# Reshaping a nanobody interface against a Helicobacter pylori YafQ toxin

The starting design is a nanobody that sits against a mostly helical face of a YafQ family addiction module toxin from Helicobacter pylori. All structures and binding changes here are computed by a model that judges predicted interfaces, and none is measured.

Target sequence: MLEIELKKKFTKDLKKHILNQKIELEVFDLVVENLRNQIPLDKRFKDHALSGTHKGCRECHIKPDVLLVYRVKDNVLTLVRLGSHSELF

Starting nanobody: EVQLQASGGGLVQAGGSLRLSCAASRSSSIIYIMGWYRQAPGKQRELVASIDIDGDAIYPDSVKGRFAISRDNAENTVYLQMNSLKPEDTAVYYCNTIDLQGREFWGQGTQVTVSS

Computed backbone of the complex, before any changes:
Amino acid sequence: MLEIELKKKFTKDLKKHILNQKIELEVFDLVVENLRNQIPLDKRFKDHALSGTHKGCRECHIKPDVLLVYRVKDNVLTLVRLGSHSELF
Amino acid sequence: EVQLQASGGGLVQAGGSLRLSCAASRSSSIIYIMGWYRQAPGKQRELVASIDIDGDAIYPDSVKGRFAISRDNAENTVYLQMNSLKPEDTAVYYCNTIDLQGREFWGQGTQVTVSS
Repeated sequence: MLEIELKKKFTKDLKKHILNQKIELEVFDLVVENLRNQIPLDKRFKDHALSGTHKGCRECHIKPDVLLVYRVKDNVLTLVRLGSHSELF
Repeated sequence: EVQLQASGGGLVQAGGSLRLSCAASRSSSIIYIMGWYRQAPGKQRELVASIDIDGDAIYPDSVKGRFAISRDNAENTVYLQMNSLKPEDTAVYYCNTIDLQGREFWGQGTQVTVSS
């Protein structure tokens, strides 16, 4: 199971989505659990690598309009951002 | 199934300080809120401090300005710095956690005794 790191911007993003009731927490927990255990995500989450300013990161869709940006390096899962495409890019 | 290990309690003279710590066992679940509560003999358990994942803390007036809560998200550990201790702070102090699913877990408690 990977060690986990939460970026400050991510914790702000998560809190905002919880307060606005815009995230299904059971689905979010499932995705994070799979990532920590290095289990491939179901195709519905559309997991893929990012390029440009976010090179080295990946994104997946918790739901169609809520993206999780994350990175796996050196046995650490880093949660970087959570939000819509327009908010993050 | 989070297990909580609290430490740092003890006997201290009034005006003194103690630092409590509480480590949660490794879990795949993200811990959203961590907190400290206390219970004196014959009284109900009461909130002492809580802190959310973003670092926002809440204190009742009885401890505000004297106690400081902090958390280390990487170590799943919560701390309580207790300053200017008074005999009325004497209690068993419990840490707790609340995960994203709202599941609540409690530690066994640590005794804090403040002598006059």

Residues are numbered sequentially along each chain, not by an antibody scheme.

In the binder's CDR1 loop, Ile30 rests on target Phe28 and Tyr32 on target Ile18, while Arg26 lies near the like charge of target Arg36. In CDR2, Ile53 meets target Leu6 and Thr11, and Asp52, Asp54 and Asp56 pair with target lysines. In CDR3, Leu100 and Gln101 cover the target helix from Leu25 to Asp29.

## The hydrophobic patch around target Phe28

The first variant, p.Ser28Thr/p.Ile30Leu, scores above the start and becomes the current lead. Binder Leu30 lies against target Phe28 as isoleucine did, whereas Thr28 only grazes target Glu33, where serine had packed. Framework Asn73 now reaches target Leu6, though hydrogen bonds to target Arg36 and Leu25 disappear. Better nonpolar fit may outweigh those losses, but neither mutation can be credited alone.

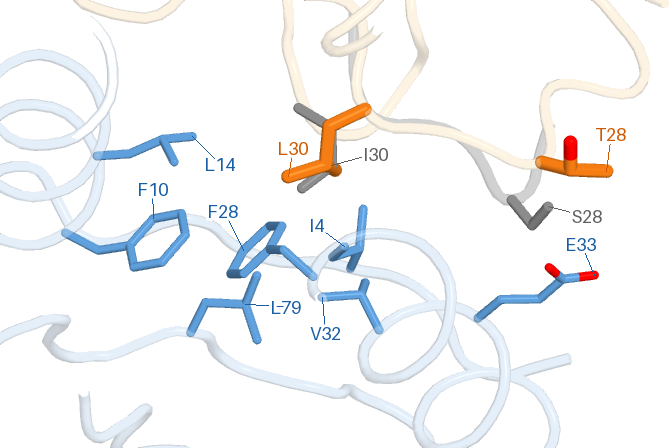
The p.Ser28Thr/p.Ile30Leu mutations near target Phe10, Leu14, Phe28 and Glu33, with old side chains in gray, new ones in orange and target residues in blue. These views use one predicted model apiece and draw its polar contacts as dashes; the description keeps to bonds found in a majority of the models.

With p.Leu100Gly, predicted affinity falls sharply. The binder's leucine covered target Leu25 and Phe28, while glycine merely skims target Leu25 and Asp29. Binder Tyr32 and Ile53 pick up contacts, but these apparently cannot replace a hydrophobic side chain here.

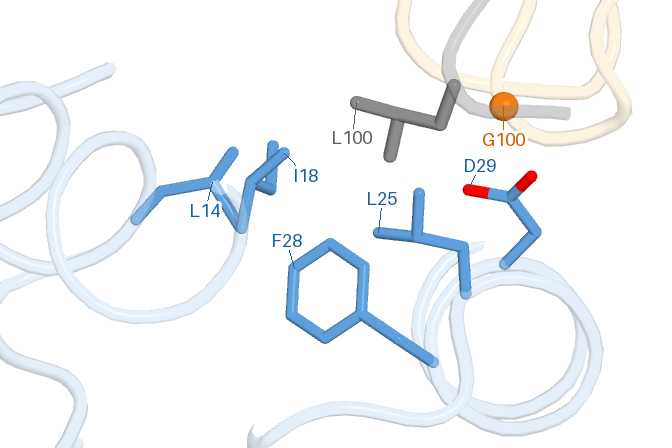
The p.Leu100Gly site beside target Leu25, Phe28 and Asp29.

The pair p.Leu30Val/p.Asp54Gly scores far below the current lead. The shorter valine hardly reaches target Phe28. Glycine gives up the aspartate's salt bridge to target Lys8, its hydrogen bonding and its packing against target Thr11 and Lys12. Either shortening could account for the drop.

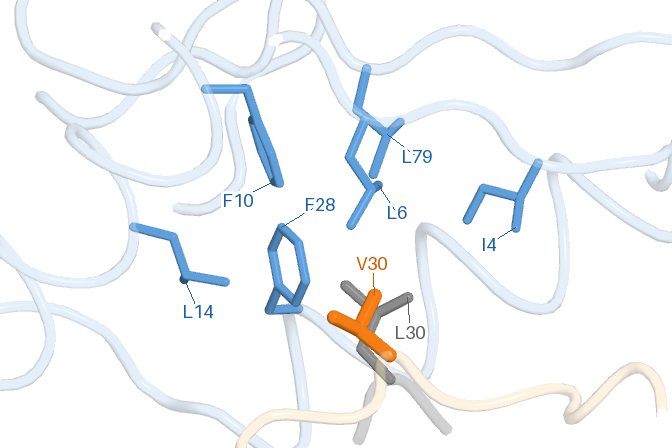
The p.Leu30Val mutation among target Leu6, Phe10, Leu14 and Phe28.

Combining p.Asp54Leu/p.Leu100Tyr is expected to hurt badly. The model cannot place this variant reliably, so there are no new contacts to interpret. Chemically, it removes an acid beside target Lys8 and adds a bulky ring beside target Phe28.

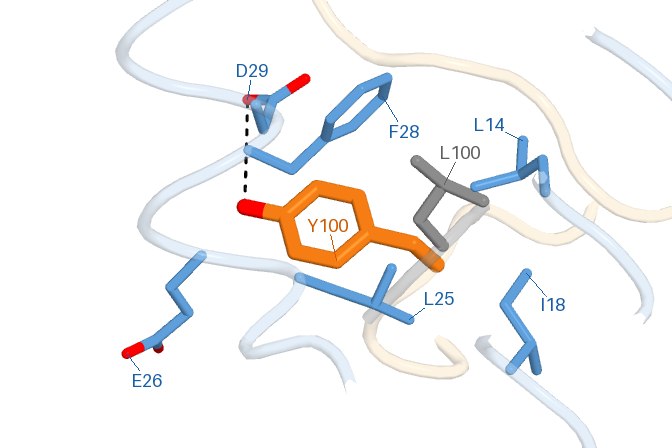
The p.Leu100Tyr mutation with target Leu25, Glu26, Phe28 and Asp29.

## Target Lys15 and the CDR1 edge

Predicted affinity rises with p.Asp52Tyr, which becomes the current lead. Tyrosine forfeits the salt bridge to target Lys15 but still packs against that residue, and binder Tyr32 joins it. Aromatic rings suit the long hydrocarbon stem of a lysine, and with binder Asp56 available to meet the charge, another acid may be unnecessary. Changes elsewhere could also matter: binder Arg26 gains a salt bridge to target Glu3, while Asp54 loses its bridge to target Lys8 and its hydrogen bond to target Thr11.

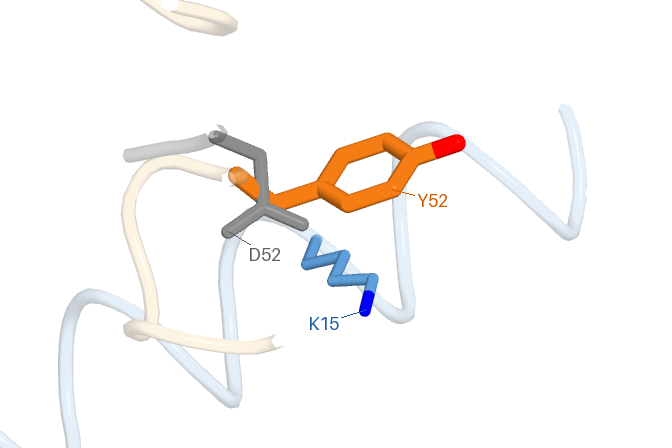
The p.Asp52Tyr mutation next to target Lys15.

The variant p.Thr28Glu/p.Tyr32Met lands far below the new lead. Binder Glu28 finds no lasting partner, and Met32 touches target Lys15 and Ile18 just as tyrosine did. Farther off, CDR3 loses packing against target Glu26 and Asp29. A flexible methionine may support the interface less well than a ring, but the added charge could also be responsible.

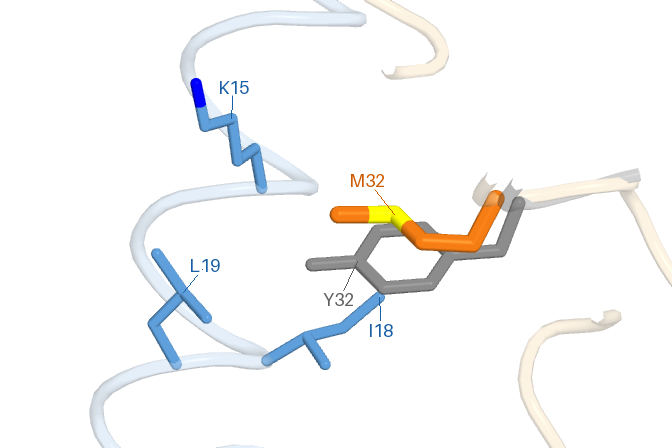
The p.Tyr32Met mutation facing target Lys15, Ile18 and Leu19.

Introducing p.Ser27Pro leaves predicted affinity about level, and the current lead keeps serine. The hydrogen bond from this position to target Arg36 uses the binder's backbone and survives the swap, which probably explains the tolerance.

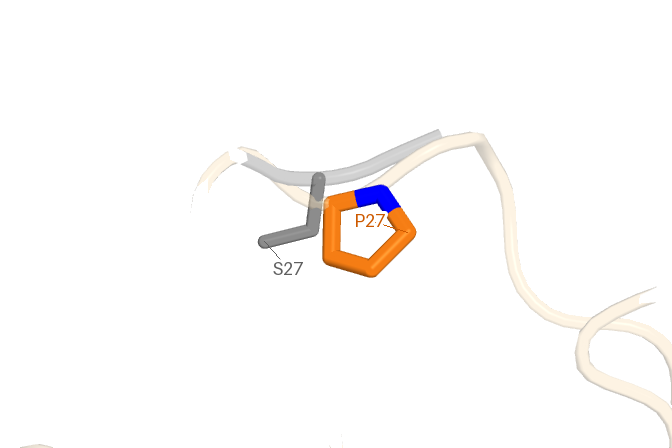
The p.Ser27Pro site, with no target residue near enough to draw.

The mutation p.Asp56Glu scores about the same as the current lead and is not kept. Either acid forms a salt bridge with target Lys15, suggesting that the flexible lysine accommodates the extra length.

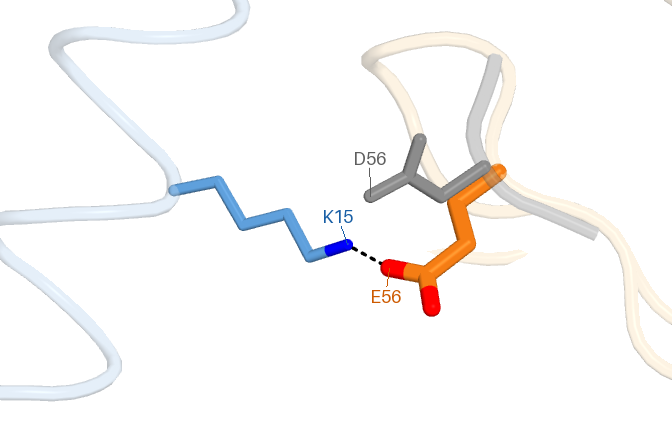
The p.Asp56Glu mutation alongside target Lys15.

## CDR3 and the target helix carrying Asp29

Together, p.Arg26Asn/p.Gln101Leu are expected to help, and this variant becomes the current lead. Binder Asn26 has no stable target contact, so the arginine's links to target Met1 and Glu3 vanish, along with its likely repulsion from target Arg36. Binder Leu101 lies against target Glu26 and Asp29, giving up glutamine's hydrogen bonds to target Asp29 and the Leu25 backbone. The gain could come from charge relief, from the new packing or from both.

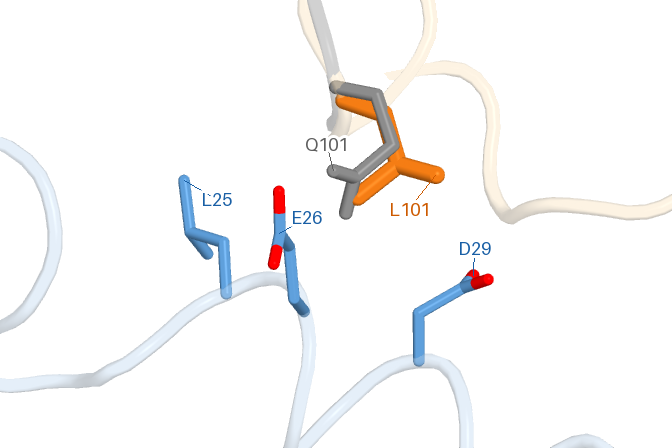
The p.Gln101Leu mutation against target Leu25, Glu26 and Asp29.

On its own, p.Leu100Tyr sends predicted affinity steeply down. In the current lead, the leucine touches target Leu14 and Phe28. Tyrosine keeps the latter, adds packing on target Leu25 and Asp29, and hydrogen bonds to that aspartate, but loses target Leu14. The larger, more polar side chain seems a poor match for this patch despite its added contacts.

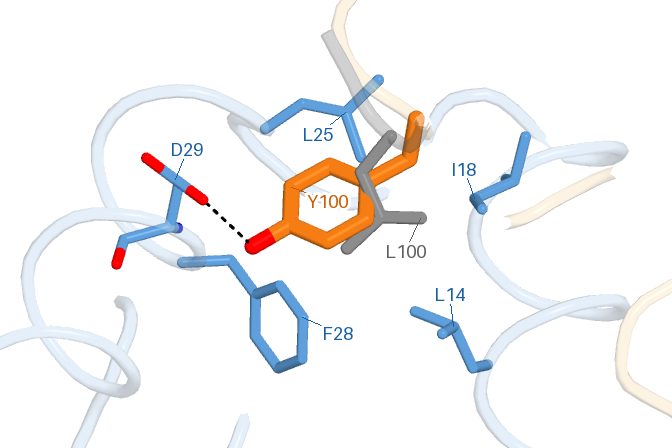
The p.Leu100Tyr mutation among target Leu14, Leu25, Phe28 and Asp29.

At the same position, p.Leu100Arg scores far below the current lead. No dependable pose emerges. A plausible cause is the cost of putting a charge where leucine met the nonpolar target residues Leu14 and Phe28.

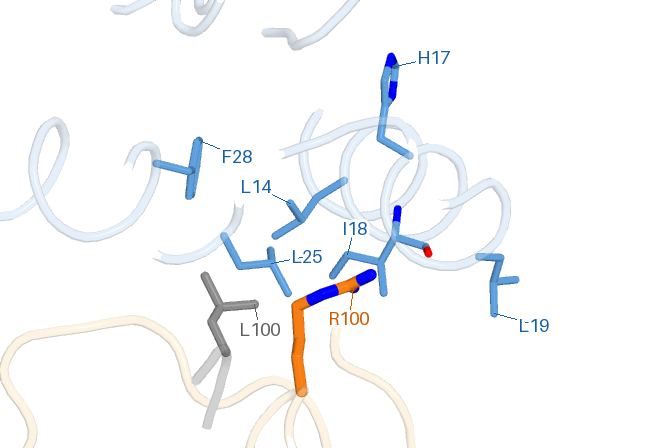
The p.Leu100Arg variant laid onto the earlier design's pose, near target Leu14, Ile18 and Phe28.

## Across the site, from target Thr11 to Asp29

A large fall in predicted affinity follows p.Ser29Asn/p.Ile53Leu. Beforehand, binder Ser29 hydrogen bonds to target Asp29, and Ile53 fits against target Leu6 and Thr11. The variant's placement is uncertain, so contacts cannot show which change of shape is costly.

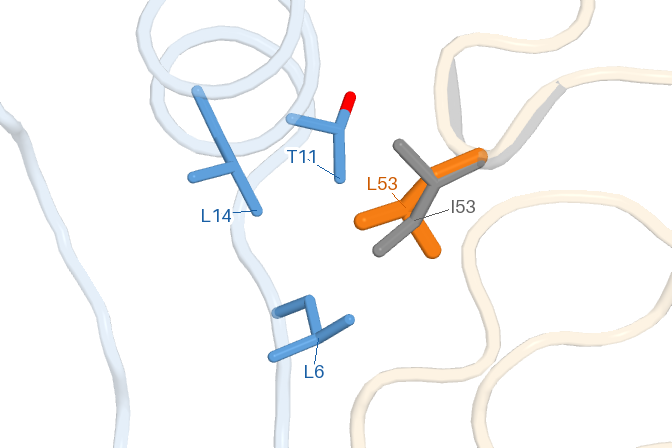
The p.Ile53Leu mutation, overlaid on the earlier design's pose, beside target Leu6, Thr11 and Leu14.

Restoring starting residues with p.Tyr52Asp/p.Leu101Gln is expected to hurt greatly. Binder Asp52 regains its salt bridge to target Lys15, Gln101 its hydrogen bond to target Asp29, and Asp54 its polar links to target Lys8 and Thr11. In exchange, binder Tyr32 and Asp54 let go of target Lys15, and the packing of binder Leu101 is gone. Close packing appears to be worth more here than the recovered polar bonds.

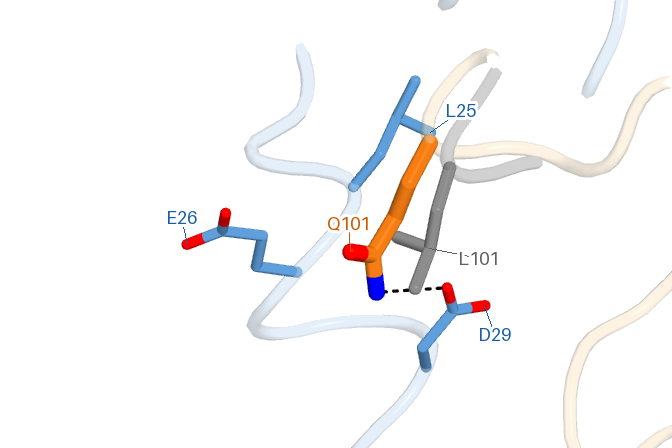
The p.Leu101Gln mutation with target Leu25, Glu26 and Asp29.

The single mutation p.Ser29Leu scores far below the current lead. Leucine leans on target Asp29 but cannot supply serine's hydrogen bond, and binder Leu101 loses contact with that same aspartate. Covering a carboxylate while removing its polar partner is a likely penalty.

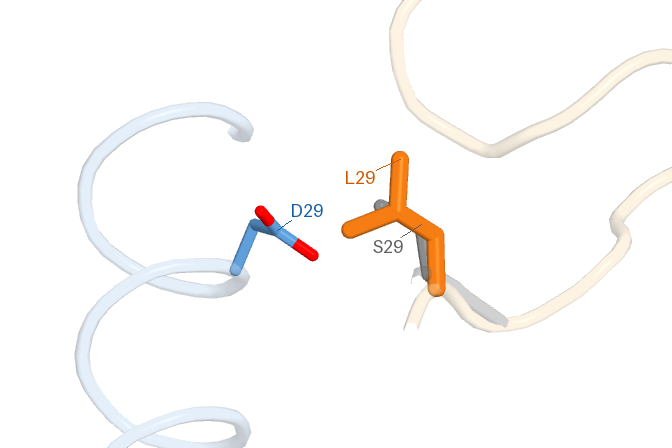
The p.Ser29Leu mutation next to target Asp29.

Predicted affinity drops heavily with p.Asp54Arg/p.Leu101Ser. The model settles on no clear arrangement. Arginine would put a positive charge where aspartate paired with target Lys15, and serine would offer less surface to target Glu26 and Asp29, but these effects cannot be separated.

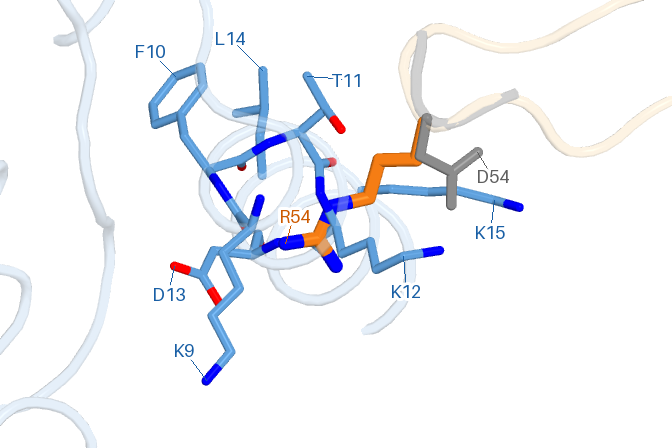
The p.Asp54Arg mutation, superposed on the earlier design's pose, near target Thr11, Lys12 and Lys15.

## Along the target helix from Thr11 to Ile18

The variant p.Tyr32Arg is expected to hurt severely. It yields no trustworthy pose. The tyrosine lay across target Lys15 and Ile18, so losing the ring and bringing a positive charge near the lysine may both contribute.

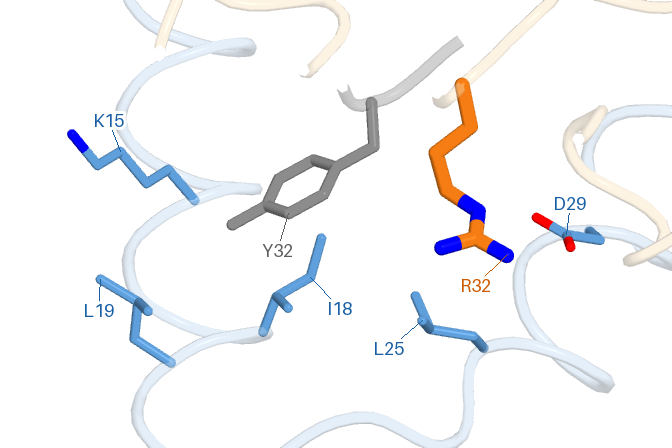
The p.Tyr32Arg mutation with target Lys15, Ile18 and Leu19.

With p.Leu100Ile, predicted affinity is essentially unchanged, and leucine stays. Isoleucine holds on to target Phe28 and trades contact with target Leu14 for Asp29. Set beside glycine, tyrosine and arginine, it suggests that this position calls for a medium-sized aliphatic side chain, with some freedom in branching.

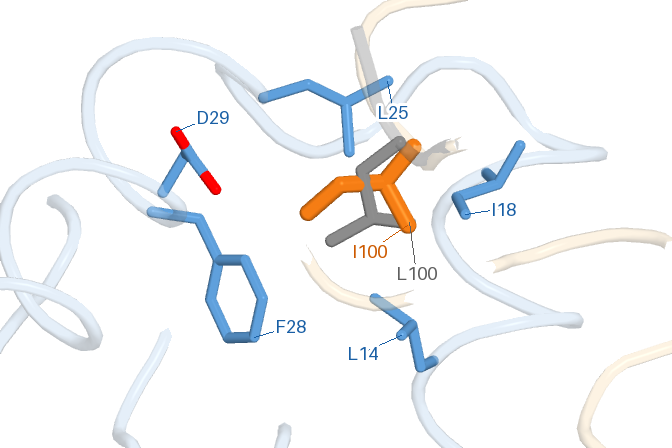
The p.Leu100Ile mutation among target Leu14, Phe28 and Asp29.

The mutation p.Asp54Tyr scores below the current lead. The ring still meets target Thr11 and Lys15, but the salt bridge to that lysine and the contact with target Lys12 are lost. Binder Leu30 also slips off target Leu6 and Phe10, and Tyr32 off target Lys15. The swap favored at binder position 52 is thus disfavored at 54, perhaps because the charge matters more here.

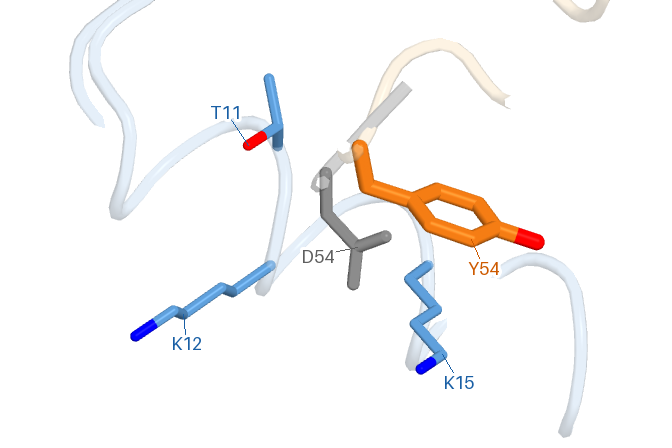
The p.Asp54Tyr mutation facing target Thr11, Lys12 and Lys15.

For p.Tyr32Arg/p.Asp54Phe, predicted affinity falls a long way. The complex is too uncertain to read contacts from. Arginine at binder position 32 was already very costly alone, so phenylalanine's share is unknown, although it cannot form the aspartate's salt bridge to target Lys15.

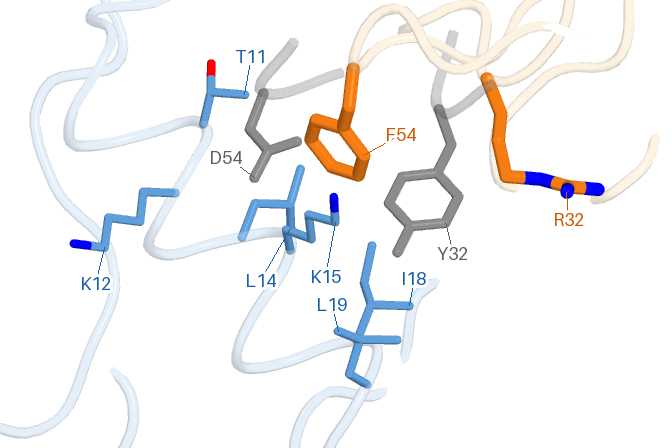
The p.Tyr32Arg/p.Asp54Phe mutations along target Thr11, Lys12, Lys15 and Ile18.

## The whole interface

The best design overall is the lead formed by p.Arg26Asn/p.Gln101Leu. In full it carries p.Arg26Asn/p.Ser28Thr/p.Ile30Leu/p.Asp52Tyr/p.Gln101Leu. It scores far above the start, and its interface is predicted with confidence.

Final nanobody: EVQLQASGGGLVQAGGSLRLSCAASNSTSLIYIMGWYRQAPGKQRELVASIYIDGDAIYPDSVKGRFAISRDNAENTVYLQMNSLKPEDTAVYYCNTIDLLGREFWGQGTQVTVSS

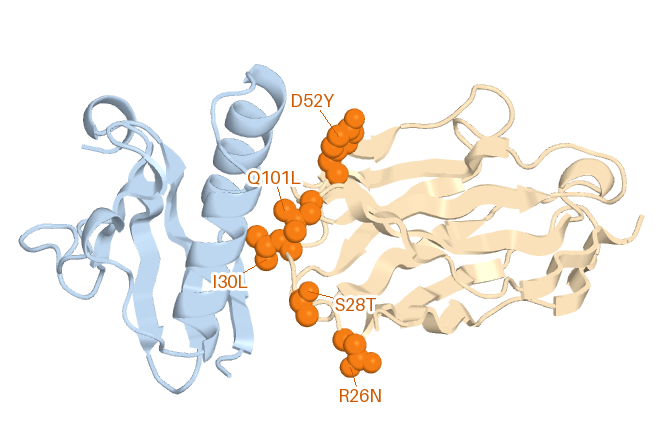
The final complex, with the target in pale blue, the binder in pale orange and side chains that differ from the start as orange spheres.

Against this target, the predictions favor medium-sized aliphatic side chains over the hydrophobic patch. Binder Leu30 covers target Leu6, Phe10 and Phe28, and Ile53 meets target Leu6 and Thr11, with framework Asn73 also touching that leucine. Binder Leu100 sits on target Leu14 and Phe28, and isoleucine scores about as well in its place.

Around target Lys15, they favor a mix of rings and acids: tyrosines at binder positions 32 and 52, aspartate at 54, and either aspartate or glutamate at 56. At target Asp29, they favor a small hydrogen bond donor, binder Ser29. Leucine at binder position 101 and a neutral residue at 26 also belong to the preferred design, though neither was tested alone.

The changes to avoid, by these predictions, are glycine, tyrosine or arginine at binder position 100, leucine at 29, loss of the acid at 54, and positive charge near target Lys15. Extra hydrogen bonds and salt bridges appear to be a poor trade when they come at the expense of well-fitted packing.